# Editing a minibinder against a DUF3828 protein

We start with a 65-residue minibinder that sits against its target mainly through a loop and a helix. The target is a DUF3828 domain-containing protein from Magnetospirillum, possibly just one domain of it.

Target sequence: MSSIVAAISLVMALGSNPAQAQSNGRGQGPAGSVPPPQKDFHQAASDAELALDRIIRLSDHDDGLFLFITKRPDRDKNRDTEYPDLFSKNLMKSVADVERRLVKKTCGGVYDGEICGLDFNPVTCAQDYSEDGYVYRTEDTGHGAAVVSLKWPRLSGVVATYRMIRSDNHWIMDGVECGPNTKFNMK

Starting binder: YRRRVDKKGVRVRIVRVEEDGQVVFELFAEREDGSTEKVSILGLQVLEDAIEYARQVFPEAEIIV

Modelled complex:
């Protein structure tokens, strides 16, 4: 990121134009991966934001994705579903390692139908989901990566922050921060 | 892990918790039969957000702060 900051932050000073008239949310077309200069939260628009939104919505409505990323045994279903390339190997390892540690700590290493391991969805940072969708803001871009924050509508605070990375011709999730002390492959 | 909590007959209690110098708000769904279930979401560091989250997820519930 430093090369992006050093070289491009001054070029991004074009974004300061029109700092006092920064209302670029008014009908400005696709502005690459960077949101309009207003930097308000908005419906997913950039390719990274759209890929993130797709992963979030899939995760909200498919419990199999949770089992896939955590490596938790599927005791109730015979599941043949394979998931497209959605997560980096580092993210998947990070989530699975945390789940394993929590299962060992809270259930003695054996998932036996009791509540143990992660008690929230590490992809969404929540147990439930928004009926009204989500809004996004890209915080940073560069070198085939984007840092994207997610909010529920009408909440003031960010619910989660994601590192998205370019993989071939699409974006995948590489890191998740659910809060200052709850991170998966971040920092 | 994740289930949508049964939303009928639920009150939502919001509890302020300090962890490692950070304030977070935790939510508990309390039912008429006396059972209680923690409703997990991370990142709620502002009381008003916890209330709004509770309203979105449990639109008919009494919210107890």
């Amino acid at each position: 990121m430093s090369s992006i900051v050093a070289a491009i932050s001054l070029v991004m000073a074009l974004g300061s134009n029109p700092a006092q008239a920064q209302s670029n949310g008014r009908g400005q077309g696709p502005a690459g991966s960077v949101p309009p200069p207003q930097k308000d939260f908005h419906q997913a628009a950039s390719d990274a934001e759209l890929a993130l939104d797709r992963i979030i919505r899939l995760s909200d409505h498919d419990d199999g994705l949770f089992l896939f990323i955590t490596k938790r045994p599927d005791r109730d279903k015979n599941r043949d579903t394979e998931y497209p390339d959605l997560f980096s190997k580092n993210l998947m390892k990070s989530v699975a390692d945390v789940e394993r540690r929590l299962v060992k700590k809270t259930c003695g290493g054996v998932y036996d139908g009791e509540i143990c391991g992660l008690d929230f969805n590490p992809v969404t940072c929540a147990q439930d989901y928004s009926e009204d969708g989500y809004v996004y803001r890209t915080e940073d871009t560069g070198h085939g990566a984007a840092v994207v924050s997610l909010k529920w509508p009408r909440l003031s605070g960010v619910v989660a922050t994601y590192r998205m990375i370019r993989s071939d011709n699409h974006w995948i999730m590489d890191g998740v921060e659910c809060g200052p002390n709850t991170k998966f492959n971040m920092k | 892990y994740r289930r949508r909590v049964d939303k009928k007959g639920v009150r939502v209690r919001i509890v302020r918790v300090e962890e490692d110098g950070q304030v977070v708000f935790e939510l508990f769904a309390e039912r008429e039969d006396g059972s209680t279930e923690k409703v997990s979401i991370l990142g709620l560091q502002v009381l008003e957000d916890a209330i709004e989250y509770a309203r979105q997820v449990f639109p008919e519930a009494e919210i107890i702060v």

The binder's Ser40, Ile41 and Leu42 lie along the target's loop from Cys125 to Gln127. Its first helix, from Asp49 to Val57, covers the target's Trp152 to Gly157, and its Arg4 and Lys7 form salt bridges with target Asp128.

All structures and binding outcomes here are computational estimates, and none has been measured. Each mutant is built on and compared with the baseline, the best design so far. Edited positions are always the binder's.

## 1. Tyr1 to Met, Ile41 to Pro

This pair of loop edits is predicted to be harmful. Tyr1 rests against target Phe66 and Asp119 to Asn121, whereas methionine keeps only Phe66. Pro41 loses target Trp152, and neighbouring Ser40 loses its backbone pairing with target Gln127, perhaps because proline constrains the loop.

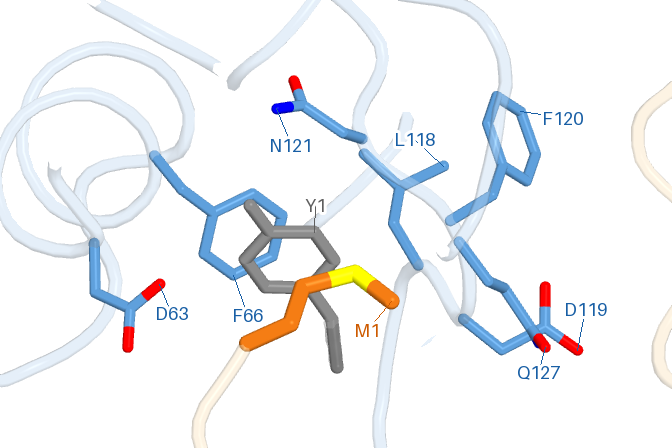
Tyr1 to Met near target Phe66 and Phe120, with the old side chain gray, the new one orange and target residues blue. These views use one predicted model apiece and draw its polar contacts as dashes; the description keeps to bonds found in a majority of the models.

## 2. Ser40 to Thr, Gly43 to Asn

Computed binding goes up. Thr40 keeps the backbone pairing with target Gln127, hydrogen-bonds to target Asp119 and Gln127, and adds contact with target Phe120, plausibly through its extra methyl group. Where glycine offered little, Asn43 bonds to the backbone of target Val158 and meets target Val159, Cys178 and Gly179. Either edit could be responsible, and both enter the baseline.

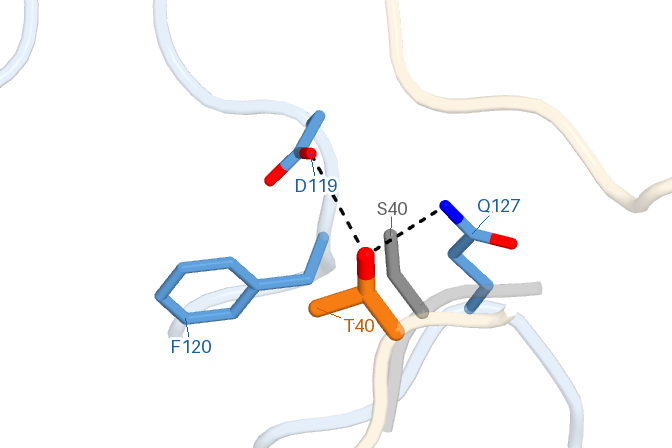
Ser40 to Thr beside target Asp119, Phe120 and Gln127.

## 3. Arg4 to Met, Val57 to Asp

Here computed binding drops sharply, and the mutant cannot be placed reliably on the target. In the baseline, Arg4 lies against target Tyr129, and Val57 against target Asp128 and Trp152. Removing a positive charge and adding a negative one near Asp128 may create repulsion.

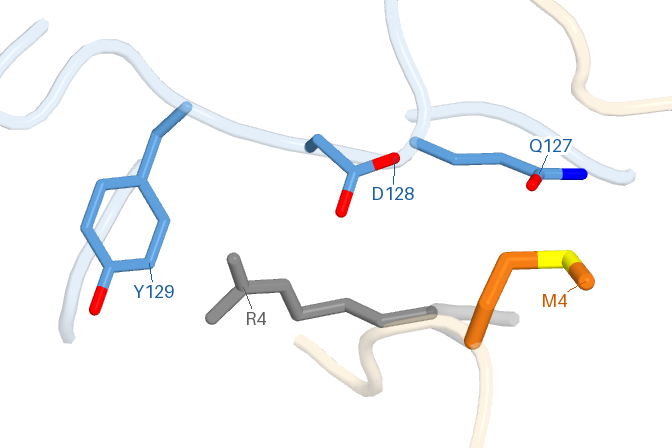
Arg4 to Met near target Asp128 and Tyr129, with the mutant laid onto the earlier pose.

## 4. Lys38 to Gln, Thr40 to Asn

The mutant is predicted to be harmful. Position 38, on a strand, only grazes target Gln127 with either side chain. Asn40, however, gives up threonine's hydrogen bonds and packing, including the backbone pairing, which makes it the likelier cause.

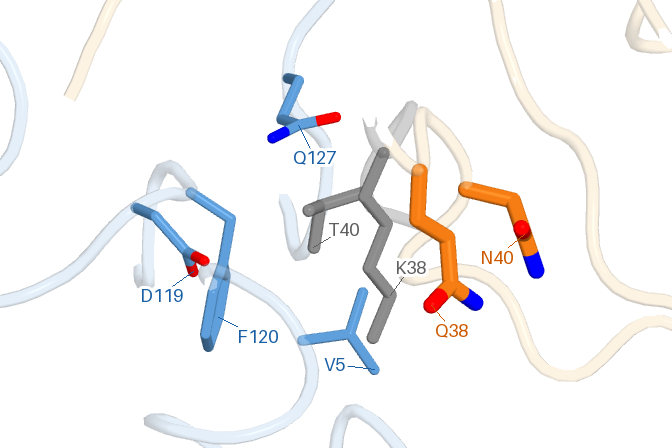
Thr40 to Asn and Lys38 to Gln, with target Asp119, Phe120 and Gln127.

## 5. Gln45 to Leu, Gln56 to Tyr

These edits are predicted to be harmless, with no clear gain. Leu45 settles against target Pro180. On the helix, Tyr56 trades glutamine's bond to the backbone of target Pro153 for bonds to target Glu131 and Asp132, and spreads over target Trp152, Arg154 and Leu155. Meanwhile Thr40 loosens its hold on target Gln127, possibly offsetting the gains. We keep the baseline.

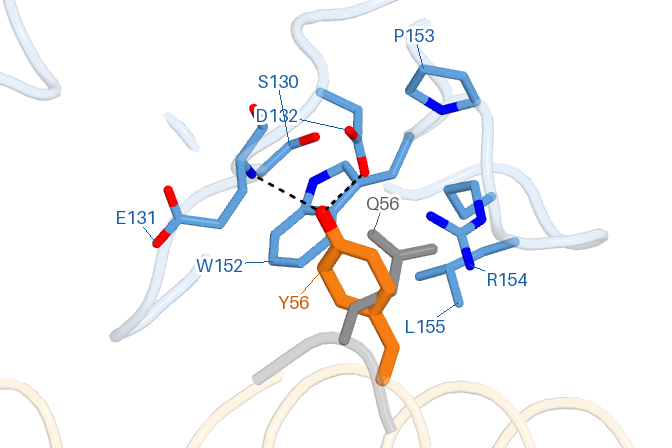
Gln56 to Tyr among target Glu131, Asp132, Trp152 and Arg154.

## 6. Asn43 to Thr, Val46 to Asp

Computed binding goes down steeply. Thr43 holds none of asparagine's contacts, and Thr40 loses its bond to target Asp119 and its contact with Phe120. Asp46, like valine, only brushes target Ser156, so the contacts cannot tell us what its charge costs.

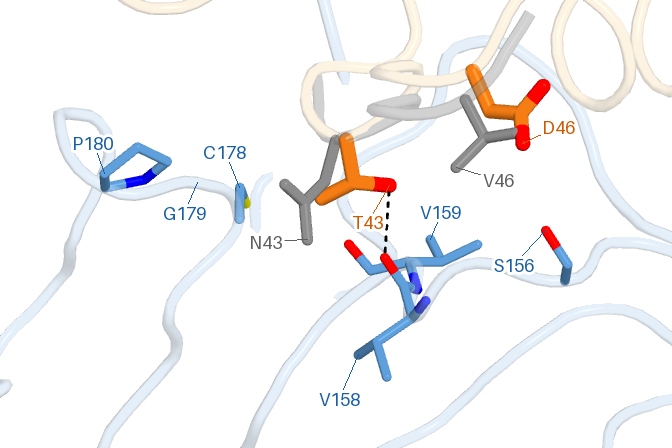
Asn43 to Thr and Val46 to Asp near target Ser156, Val158 and Cys178.

## 7. Tyr1 to Met, Thr40 to Tyr

The combination is predicted to be harmful. Met1 lacks the hydrogen bond that Tyr1 makes to target Asp63 in this baseline. Tyr40 preserves the backbone pairing with target Gln127 but loses the side-chain bond to it and the contact with target Phe120. The ring may be too bulky here.

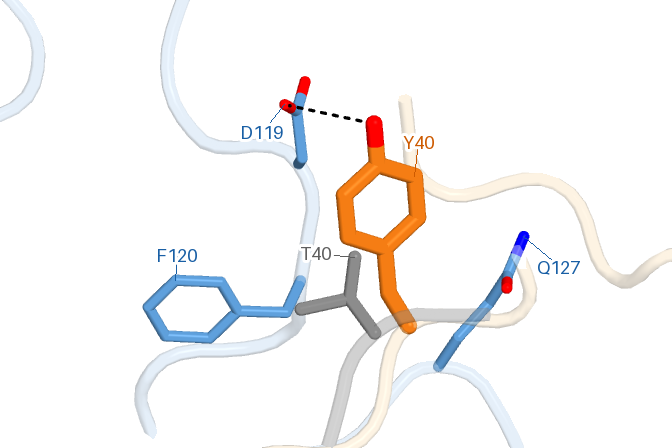
Thr40 to Tyr beside target Asp119, Phe120 and Gln127.

## 8. Arg2 to Glu, Arg4 to His

With both arginines replaced, computed binding goes down. Glu2 loses the salt bridge to target Asp63, as we would expect from reversing the charge. The shorter His4 no longer rests on target Tyr129. Further along, Thr40 loses its backbone pairing with target Gln127.

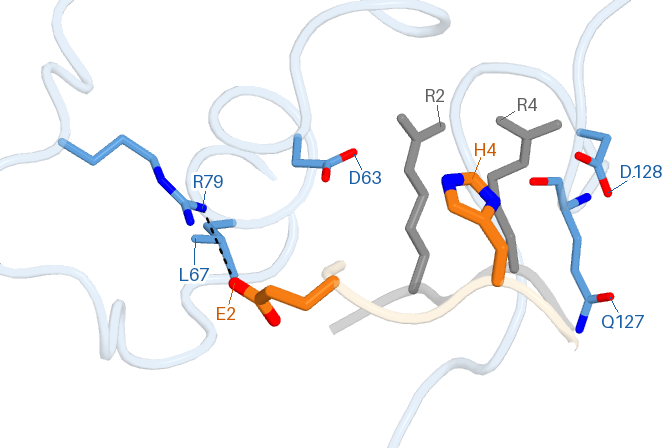
Arg2 to Glu and Arg4 to His near target Asp63 and Asp128, with the old binder laid onto the new pose.

## 9. Asp20 to Asn, Gln56 to Ala

The prediction is that this pair is harmful. Position 20 has only a faint contact with target Asn181 to lose. Ala56 gives up more, since it can neither reach target Trp152 nor replace glutamine's bond to the backbone of target Pro153.

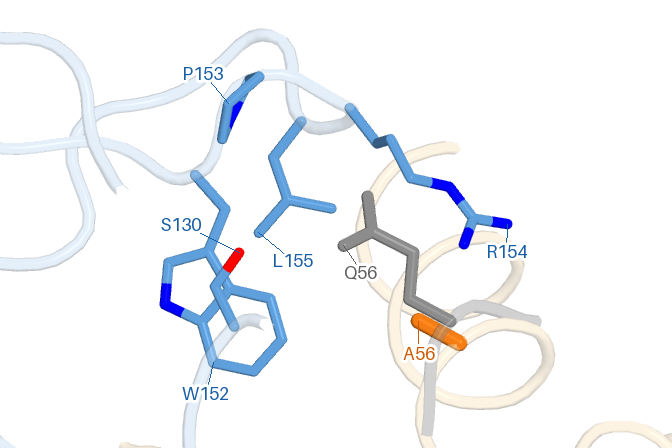
Gln56 to Ala beside target Trp152, Pro153 and Arg154.

## 10. Val46 to Phe, Asp49 to Glu

This mutant is predicted to be very harmful. Asp49 hydrogen-bonds to target Ser156 and Gly157 and lies against Leu155. Glutamate keeps the Gly157 bond but loses the rest, suggesting that length matters as well as charge. Phe46 finds a different stretch, target Ser33 to Pro35, while the binder's Glu52 loses its salt bridge to target Arg154.

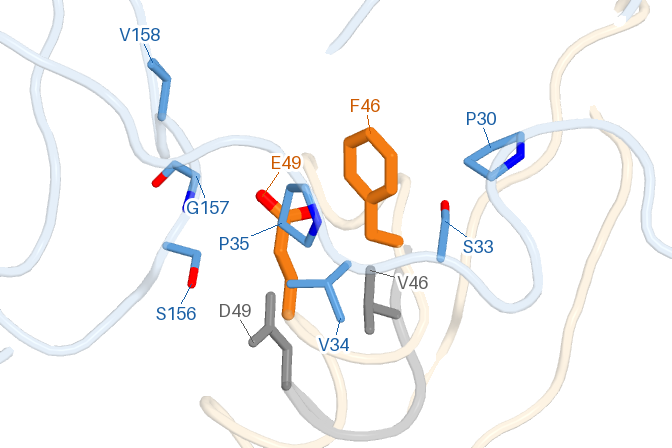
Asp49 to Glu and Val46 to Phe, with target Ser33, Pro35, Ser156 and Gly157.

## 11. Arg4 to Tyr, Lys38 to Ala

Computed binding goes down, and the binder shifts on the target. Tyr4 loses arginine's contact with target Tyr129, while position 38 remains marginal. Both edits remove positive charge near the target's acidic Asp128, which may contribute.

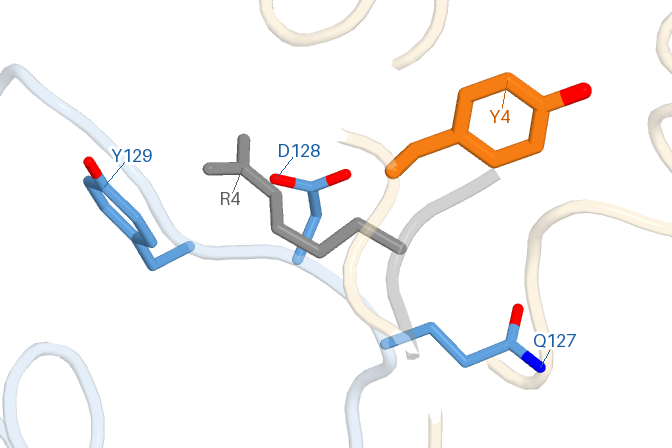
Arg4 to Tyr near target Gln127, Asp128 and Tyr129.

## 12. Tyr1 to Met, Ile41 to Arg

Together these are predicted to be harmful. Met1 bonds to target Asp63 only through its backbone. Arg41 gains a salt bridge with target Asp119 but abandons isoleucine's nonpolar partners, target Ala126 and Val159. Thr40 also loses its backbone pairing, so the new bridge may come at the cost of the loop's fit.

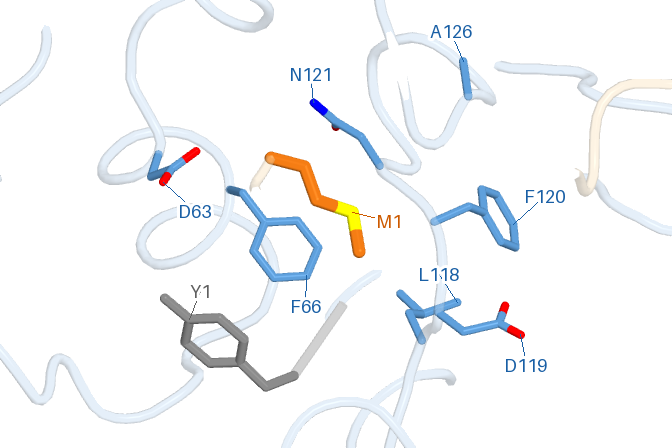
Tyr1 to Met near target Asp63 and Phe66, with the old binder laid onto the new pose.

## 13. Asn43 to Gly, Val57 to Ile

Computed binding is essentially unchanged, and the baseline stays. Gly43 gives up asparagine's hydrogen bond and packing, but Leu42 regains a backbone bond with target Cys125. Ile57 touches target Asp128 and Trp152 just as valine does. Asn43 may therefore be dispensable, unless isoleucine compensates.

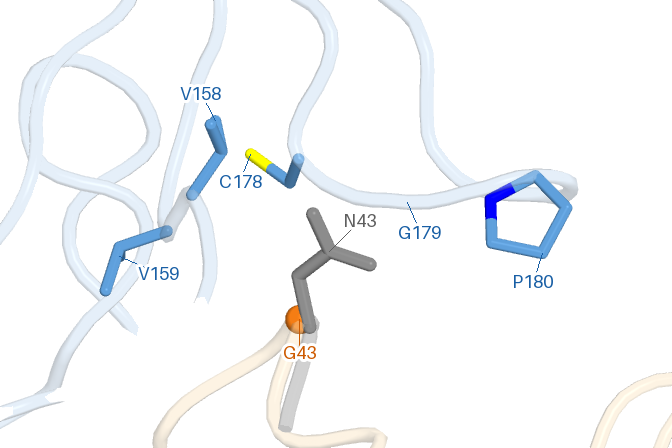
Asn43 to Gly near target Val158, Val159 and Cys178.

## 14. Val5 to Ser, Gln56 to Val

We see a large fall in computed binding. Ser5 loses a faint contact with target Gln127. Val56 touches target Arg154 but loses Trp152 and the Pro153 bond, and its branched side chain generally suits helices poorly. Arg4 and Thr40 lose contacts too, so the damage may have several sources.

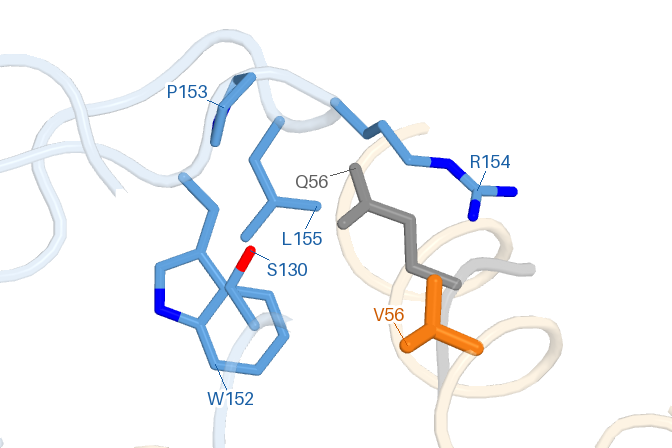
Gln56 to Val beside target Trp152, Pro153 and Arg154.

## 15. Asp20 to Leu, Leu44 to Arg

These loop edits are predicted to be strongly harmful. The old residues only skim target Asn181 and Leu155, respectively, and the new ones make no lasting contact, which hardly explains so large a loss. Thr40 loses its backbone pairing with target Gln127, so Leu44 may help shape the binding loop.

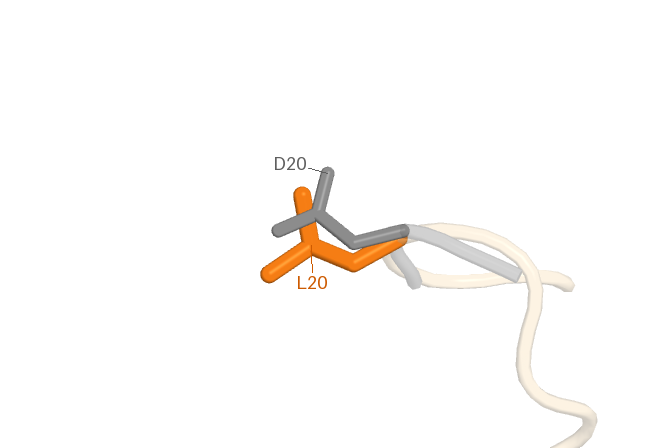
Asp20 to Leu, with the old binder laid onto the new pose and no target residue close enough to draw.

## 16. Thr40 to Val, Tyr53 to Trp

This pair is predicted to be helpful. Valine has threonine's shape without the hydroxyl: it lies against target Asp119, Phe120 and Gln127 and keeps the backbone pairing, so side-chain hydrogen bonds appear unnecessary here. On the helix, the larger Trp53 retains target Trp152 and also reaches Asp128. Arg4 gains a salt bridge with target Glu131. We cannot divide the credit, and both edits are carried forward.

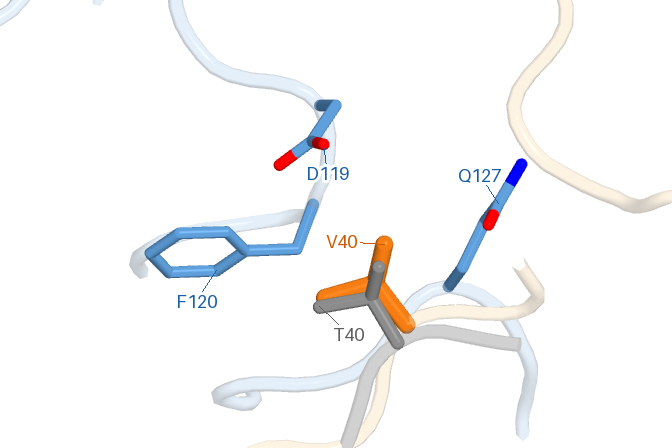
Thr40 to Val beside target Asp119, Phe120 and Gln127.

## What this target wants

The best design is mutant 16, which differs from the start by Ser40 to Val, Gly43 to Asn and Tyr53 to Trp. Its computed binding is far better than the start's, and its interface is predicted with confidence.

Final binder: YRRRVDKKGVRVRIVRVEEDGQVVFELFAEREDGSTEKVVILNLQVLEDAIEWARQVFPEAEIIV

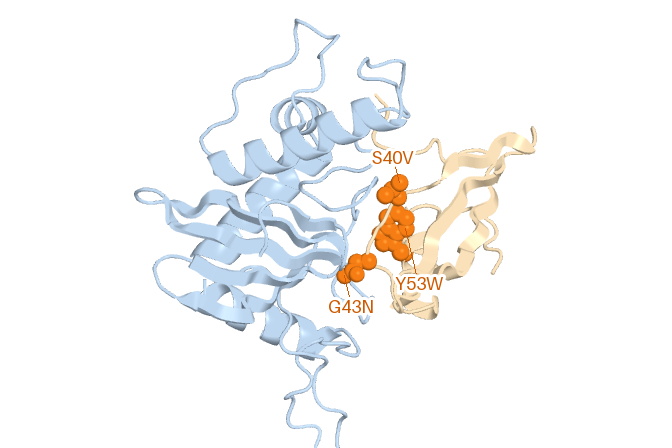
The final complex, with the target pale blue, the binder pale orange and side chains that differ from the start as orange spheres.

Because edits came in pairs, preferences at single positions are inferences. In the central loop, the predictions favor a compact, branched Val or Thr at 40, its backbone paired with target Gln127. Nonpolar Ile41 and Leu42 follow, covering target Ala126, Phe120 and Cys178. Asn suits 43, though Gly seems tolerable.

On the helix, they favor a short Asp49 against target Ser156 and Gly157, and Glu52 opposite target Arg154. Around target Trp152 they favor an aromatic residue at 53, a long, hydrogen-bonding Gln or Tyr at 56, and Val or Ile at 57. Near the binder's N-terminus, they favor arginines facing the target's acidic Asp63, Glu114, Asp128 and Glu131.

The predictions argue against stripping that positive charge, placing an acid at 57, shortening 56 or lengthening 49. They also discourage Asn or Tyr at 40, Pro or Arg at 41, and disturbing the loop at 44 and 46, even where new contacts appear.